# Fitting a nanobody to immunity protein Imm1

The surface this nanobody covers on immunity protein Imm1 from Actinokineospora alba combines strands bearing small and aromatic side chains with loops rich in acidic ones.

Target sequence: MHVLTTTAPFGATLRTTDGGGVASELVVGIHDNRGALYYSDDTGSWYTHGPTPDDHGPVYAEVDFPDHSEIPAADIRAALTEYVHKQARPIGVTWKQDPFAG

Starting nanobody: EVQLVESGGGLVQAGDSLRLSCTASGRTSEIYIMAWFRQAPGKEREFVSVIRLRRGRTDYADSVRGRFSISADSAKNTVYLQMNSLKPEDTAVYYCAVVPGPVIDQSEYLRRVAHWGQGTQVTVSS

The two are predicted to dock like this:
Amino acid sequence: MHVLTTTAPFGATLRTTDGGGVASELVVGIHDNRGALYYSDDTGSWYTHGPTPDDHGPVYAEVDFPDHSEIPAADIRAALTEYVHKQARPIGVTWKQDPFAG
Amino acid sequence: EVQLVESGGGLVQAGDSLRLSCTASGRTSEIYIMAWFRQAPGKEREFVSVIRLRRGRTDYADSVRGRFSISADSAKNTVYLQMNSLKPEDTAVYYCAVVPGPVIDQSEYLRRVAHWGQGTQVTVSS
Repeated sequence: MHVLTTTAPFGATLRTTDGGGVASELVVGIHDNRGALYYSDDTGSWYTHGPTPDDHGPVYAEVDFPDHSEIPAADIRAALTEYVHKQARPIGVTWKQDPFAG
Repeated sequence: EVQLVESGGGLVQAGDSLRLSCTASGRTSEIYIMAWFRQAPGKEREFVSVIRLRRGRTDYADSVRGRFSISADSAKNTVYLQMNSLKPEDTAVYYCAVVPGPVIDQSEYLRRVAHWGQGTQVTVSS
């Protein structure tokens, strides 16, 4: 089952690696036409910043994401493609830096 | 920055109960996940329990499930670990931790920890 096109909730972690191990990580959650992303590397962590001001910690496949992180699933699919190809934080979505990952 | 202070450790006998506390201070307003880990002498630090503060969802390592219970008092920025039916193999330094983002698998919590407490010793004699 290719989970990015299903109506069931989906969560996954994607990673890039280099000679020192894991270089970056992207946690994705998707349900229906909505989802969220959380990106981290050795410089910090970021999560998507969506237009829904009252999304109180959206949950996808039982994984909690930060408040206000929900964006359209189409944007998530585009960002995942970018991440795989560029092995860097996607620039096609709006991000907010997580102050606690620091 | 965030500081975590554990308390409540001590020496107890097998079968006893003990309650640990962890109080967070500093920049606490966006803490979503708090967890307990432990490290026995000569062993690697291991996951014990987690609480997701937004909805109060909890999870536990298999070795403690049914004996330990994690809870939170958000007004006090404090997380508790109630440890019942303690066994000598529970002897360890117990650490409170903050995990900053979403975590899919239990095995990922250790790698994702952003802030650690200094630890509190729990010793369970037979």

Numbering runs sequentially along each chain, without an antibody numbering scheme. All structures and binding outcomes here are predictions from modelled interfaces, not measurements. Each trial mutates the binder's working design, the best so far, and is compared with it.

## Trial 1: Y32R and P100S

Is the variant with Y32R in CDR1 and P100S in CDR3 predicted to bind worse than the starting design?

Result: No, better, and it becomes the working design. Binder R32 keeps the tyrosine's contact with target P66 and adds a hydrogen bond to target Y47. Binder S100 still touches target F100, leaves target A101 and hydrogen-bonds to target D98. The new polar contacts may help, but neither mutation can be credited alone.

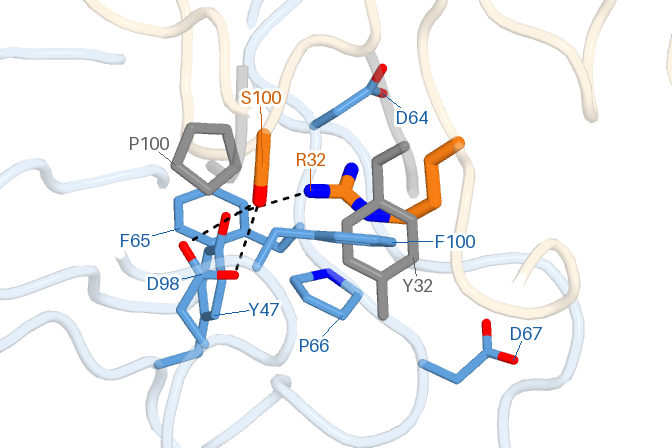
Y32R and P100S near target Y47, P66, D98 and F100, with old side chains gray, new ones orange and target residues blue. In every panel, a dashed line is a polar contact in that particular model; the text goes by what most predictions agree on, which may be fewer bonds.

## Trial 2: P102I

In which direction does P102I, in CDR3, push predicted binding?

Result: Sharply downward. The proline rests against target V27 and Y38, whereas the isoleucine variant cannot be placed reliably on the target. Proline's compact ring restrains the backbone and may shape the loop for this hydrophobic patch.

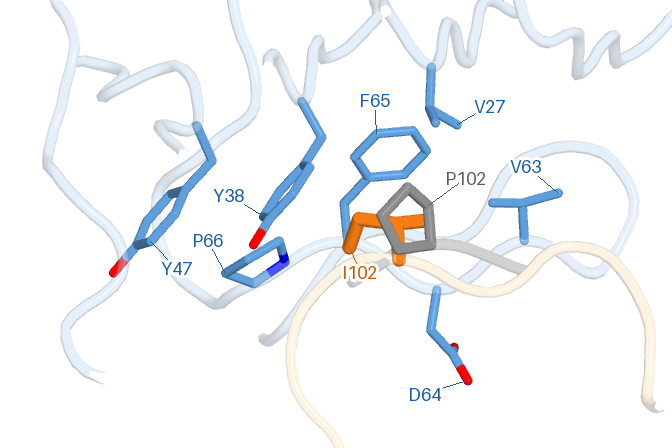
P102I near target V27, Y38 and F65.

## Trial 3: I104V

Could I104V, in CDR3, boost predicted binding?

Result: Yes, it likely does, and the mutation is carried forward. The isoleucine touches target A12 and T13, while the valine settles against target G11 and A12. Binder E108 now hydrogen-bonds to target T13, and binder P102 reaches target F65. A smaller nonpolar side chain may let the loop seat better.

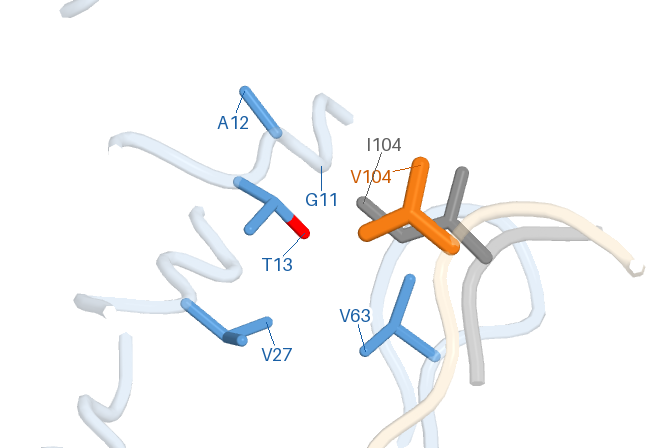
I104V near target G11, A12 and T13.

## Trial 4: R54Y and G101L

Suppose R54Y in CDR2 and G101L in CDR3 were introduced. What would happen to binding?

Result: It would probably weaken greatly. Binder position 54 loses its contact with target H56. The glycine only grazes the target, whereas the leucine presses against target D64, F65 and P66, and binder V104 leaves target G11 and A12. Added bulk may displace CDR3, though either mutation could be responsible.

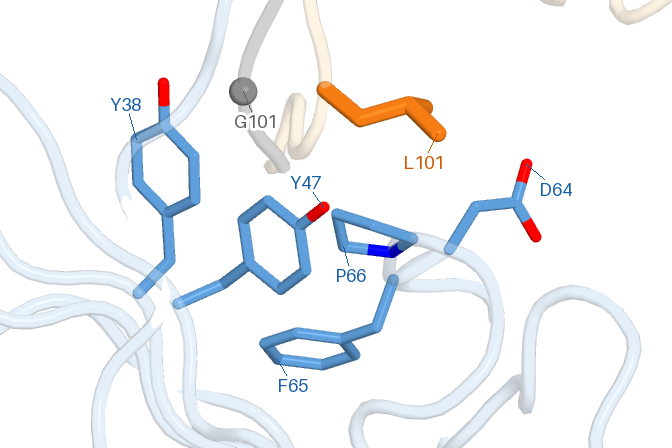
G101L near target D64, F65 and P66.

## Trial 5: V104E

Does V104E, in CDR3, improve the modelled fit with the target?

Result: No, predicted binding worsens markedly. The glutamate trades valine's nonpolar contacts with target G11 and A12 for hydrogen bonds to target T13 and the A12 backbone, and touches target V63. Binder E108 loses target T13. The new bonds probably cannot repay the cost of drawing a charge out of water.

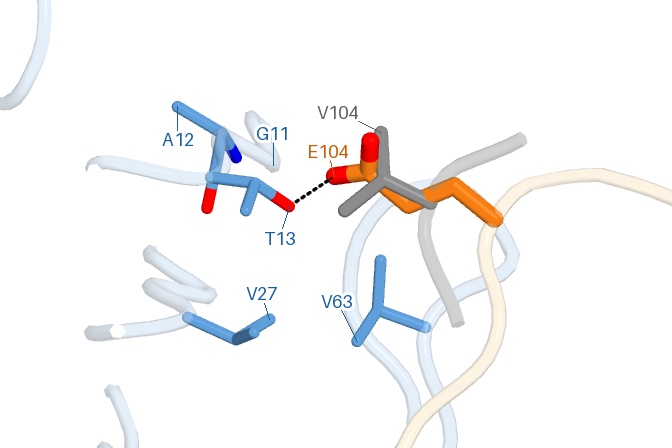
V104E near target G11, A12, T13 and V63.

## Trial 6: E108L

Suppose E108L were present in CDR3. Would the nanobody be a poorer binder?

Result: Yes, it is predicted to be far poorer. The glutamate hydrogen-bonds to target T13 and forms a salt bridge with target R15, while leucine hardly reaches either. Those interactions apparently outweigh any repulsion from nearby target E25.

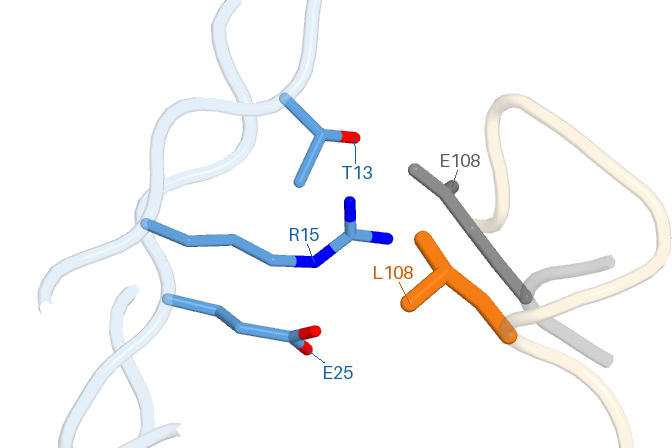
E108L near target T13, R15 and E25.

## Trial 7: P102F

Is the CDR3 variant P102F expected to bind worse than the working design?

Result: Yes, much worse. The proline nestles among target V27, Y38, Y47 and F65, but with phenylalanine no dependable binding arrangement emerges. Even among aromatic neighbours, a large ring may have too little room.

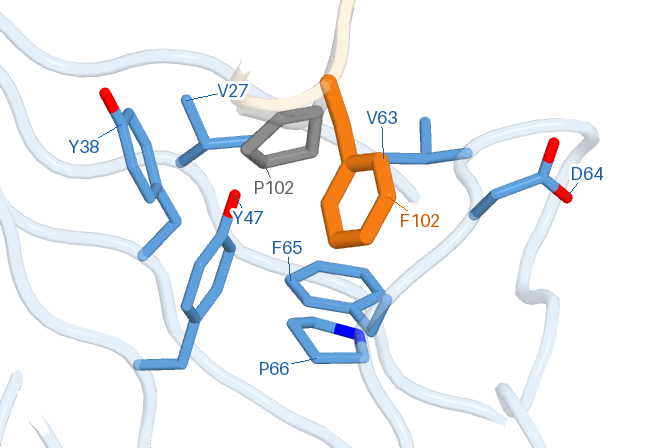
P102F near target V27, Y38, Y47 and F65.

## Trial 8: R57K and P102M

Which way do R57K in CDR2 and P102M in CDR3 move predicted binding?

Result: Steeply downward. Binder R57 forms salt bridges with target E62 and D64, and binder P102 occupies the hydrophobic patch. The variant's placement is too uncertain to read new contacts. Earlier trials make the lost proline a suspect, but the lysine's effect is not isolated.

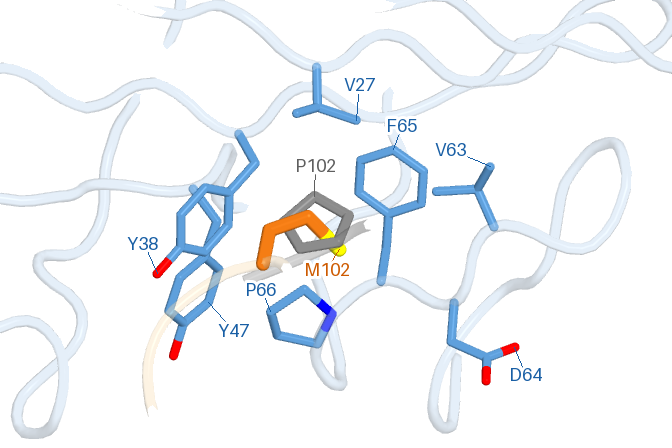
P102M near target V27, Y38, Y47 and F65.

## Trial 9: R52Y

Could R52Y, in CDR2, strengthen predicted binding?

Result: Yes, it likely does, and this becomes the working design. The arginine's salt bridge with target D64 gives way to a tyrosine lying against that residue. Binder R55 gains a salt bridge with target E62, while binder R57 loses its own with target D64. With arginines already nearby, tyrosine's shape and polarity may be more useful than another charge.

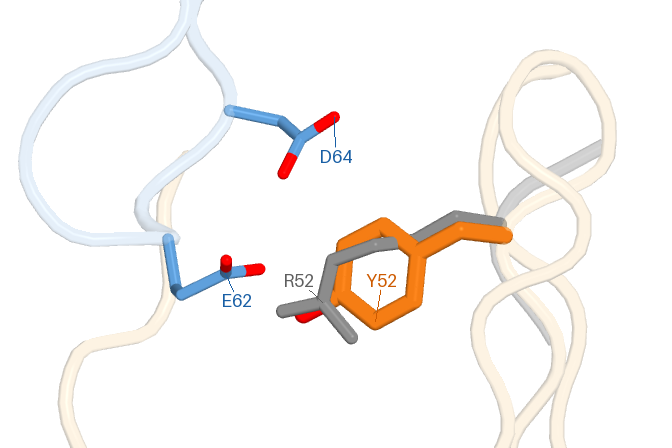
R52Y near target E62 and D64.

## Trial 10: R32Y and D105L

What would happen to binding if R32Y in CDR1 and D105L in CDR3 were introduced?

Result: It would probably weaken. In the working design, binder R32 forms a salt bridge with target D67, and the restored tyrosine finds no lasting contact. Binder position 105 has no steady partner before or after. The lost charge pair is a plausible cause, though D105L may contribute.

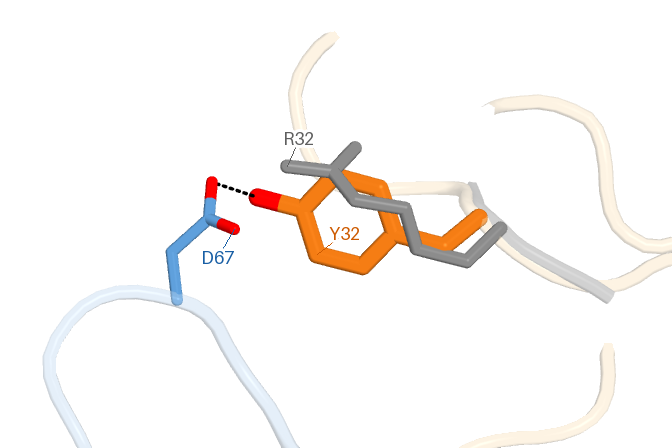
R32Y near target D67.

## Trial 11: Y52N and D105L

Do Y52N in CDR2 and D105L in CDR3 make the modelled interface more complementary?

Result: No, predicted binding worsens. The asparagine hydrogen-bonds to target D64 where the tyrosine lay against it, and binder R55 loses its salt bridge with target E62. Binder L105 again finds no partner. This trial cannot separate the mutations' effects.

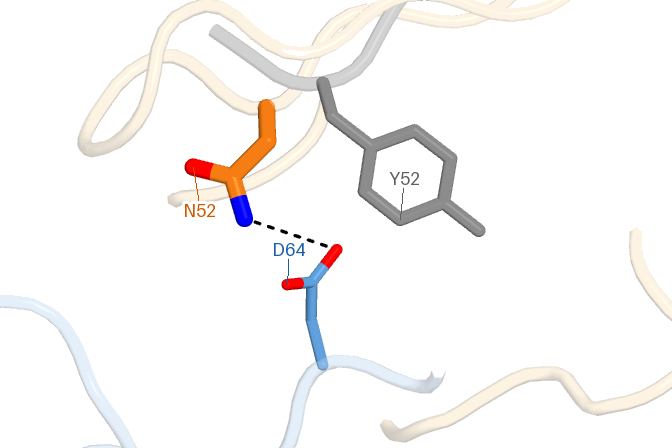
Y52N near target D64.

## Trial 12: R54H and P102V

With R54H in CDR2 and P102V in CDR3, would the nanobody be a poorer binder?

Result: Yes, it is predicted to be poorer. The valine keeps proline's contacts with target V27, Y38 and F65. The histidine touches target H56 but lacks arginine's hydrogen bond to that backbone and its salt bridge with target D67. Binder R55 also loses its salt bridges. Weaker charge pairing may matter, but neither mutation is tested alone.

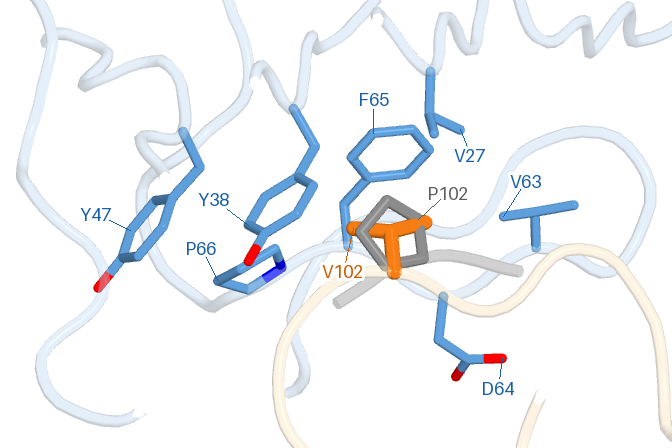
P102V near target V27, Y38 and F65.

## Trial 13: V104N

Is the CDR3 variant V104N predicted to bind worse than the working design?

Result: Yes, far worse. The asparagine loses valine's contact with target G11, stays against target A12, and hydrogen-bonds to its backbone and to target T13. Since a neutral amide fares poorly as glutamate did, the site seems to disfavor polarity even without charge.

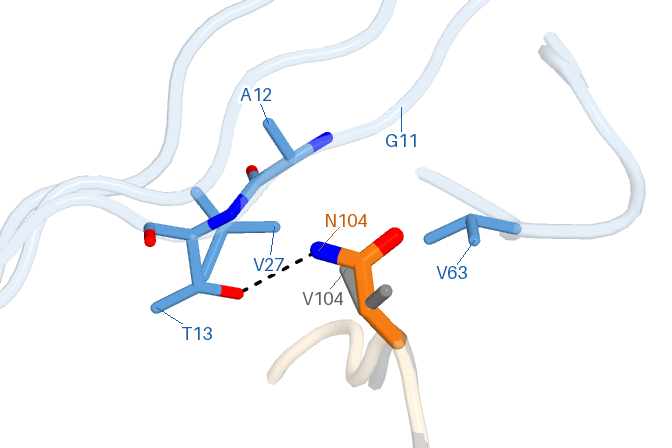
V104N near target G11, A12 and T13.

## Trial 14: Y52N

In which direction does Y52N alone, in CDR2, push predicted binding?

Result: Downward. As in trial 11, a hydrogen bond to target D64 replaces the ring's contact, and binder R55 loses its salt bridge with target E62. The decline therefore does not require D105L. A small amide apparently cannot stand in for tyrosine's broad side chain.

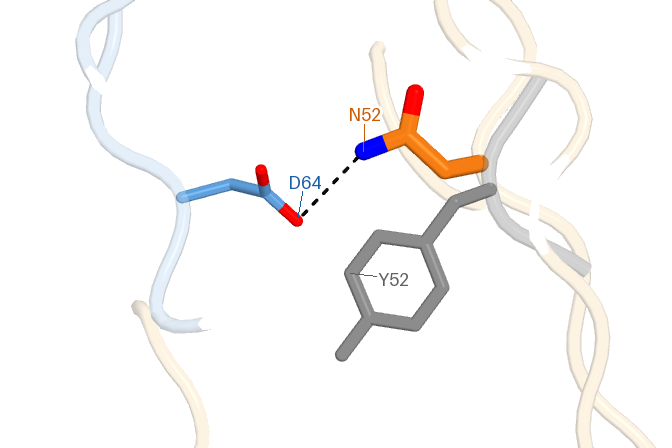
Y52N near target D64.

## Trial 15: V103N

Could V103N, in CDR3, raise predicted binding?

Result: No, it likely reduces it greatly. The valine only brushes target V63, and the asparagine only brushes target E62. Yet binder P102 loses target F65, and binder V104 loses target G11 and A12. Valine may support the loop shape that positions its neighbours.

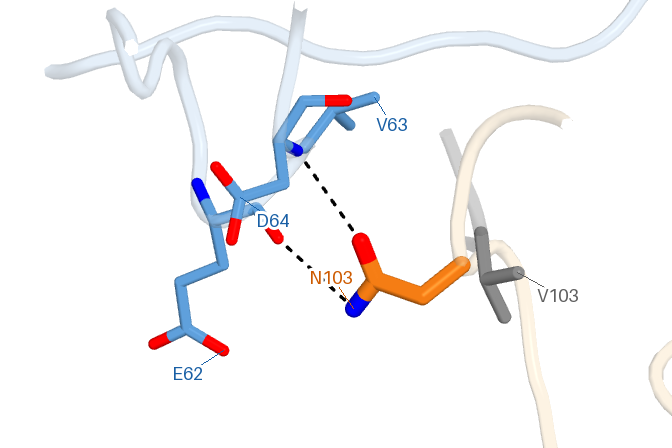
V103N near target E62 and V63.

## Trial 16: Y52F

Suppose Y52F were introduced into CDR2. How would binding change?

Result: It would probably weaken. Both rings lie against target D64, so the contacts do not explain the difference. Tyrosine's hydroxyl may suit these acidic surroundings better than a bare ring.

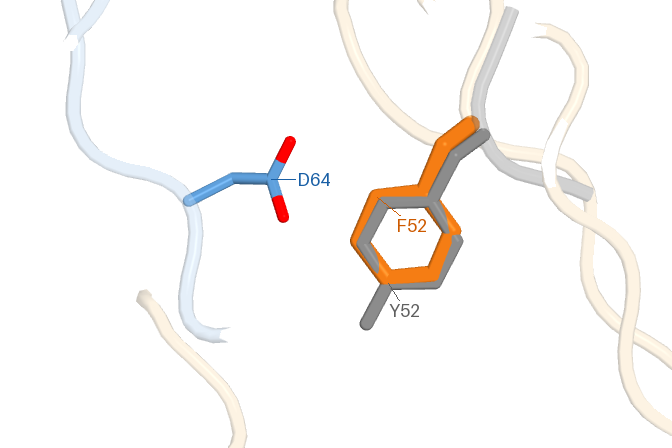
Y52F near target D64.

## What this target wants

The best design, from trial 9, carries Y32R, R52Y, P100S and I104V. It has a confidently modelled interface and is predicted to bind far better than the start.

Final nanobody: EVQLVESGGGLVQAGDSLRLSCTASGRTSEIRIMAWFRQAPGKEREFVSVIYLRRGRTDYADSVRGRFSISADSAKNTVYLQMNSLKPEDTAVYYCAVVSGPVVDQSEYLRRVAHWGQGTQVTVSS

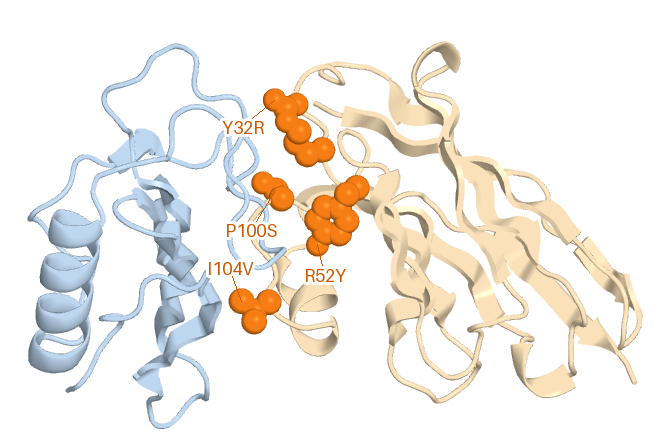
The final complex, with the target pale blue, the binder pale orange and side chains that differ from the start as orange spheres.

The predictions favor a compact, nonpolar stretch of CDR3: binder P102 against target V27, Y38 and F65, V103 beside it, and V104 against target G11 and A12. They disfavor larger residues at binder position 102 and polar ones at 103 or 104, even where new hydrogen bonds form.

Around this core, they favor binder E108 facing target T13 and R15, and tyrosine over arginine, asparagine or phenylalanine at binder position 52, against target D64.

The best model also pairs binder R32 and R54 with target D67, binder R55 with target E62 and D64, and binder R111 and R112 with target E25. Binder S100 hydrogen-bonds to target D98, with a glycine next to it at 101. None of these is tested alone, so the predictions support keeping them as a set.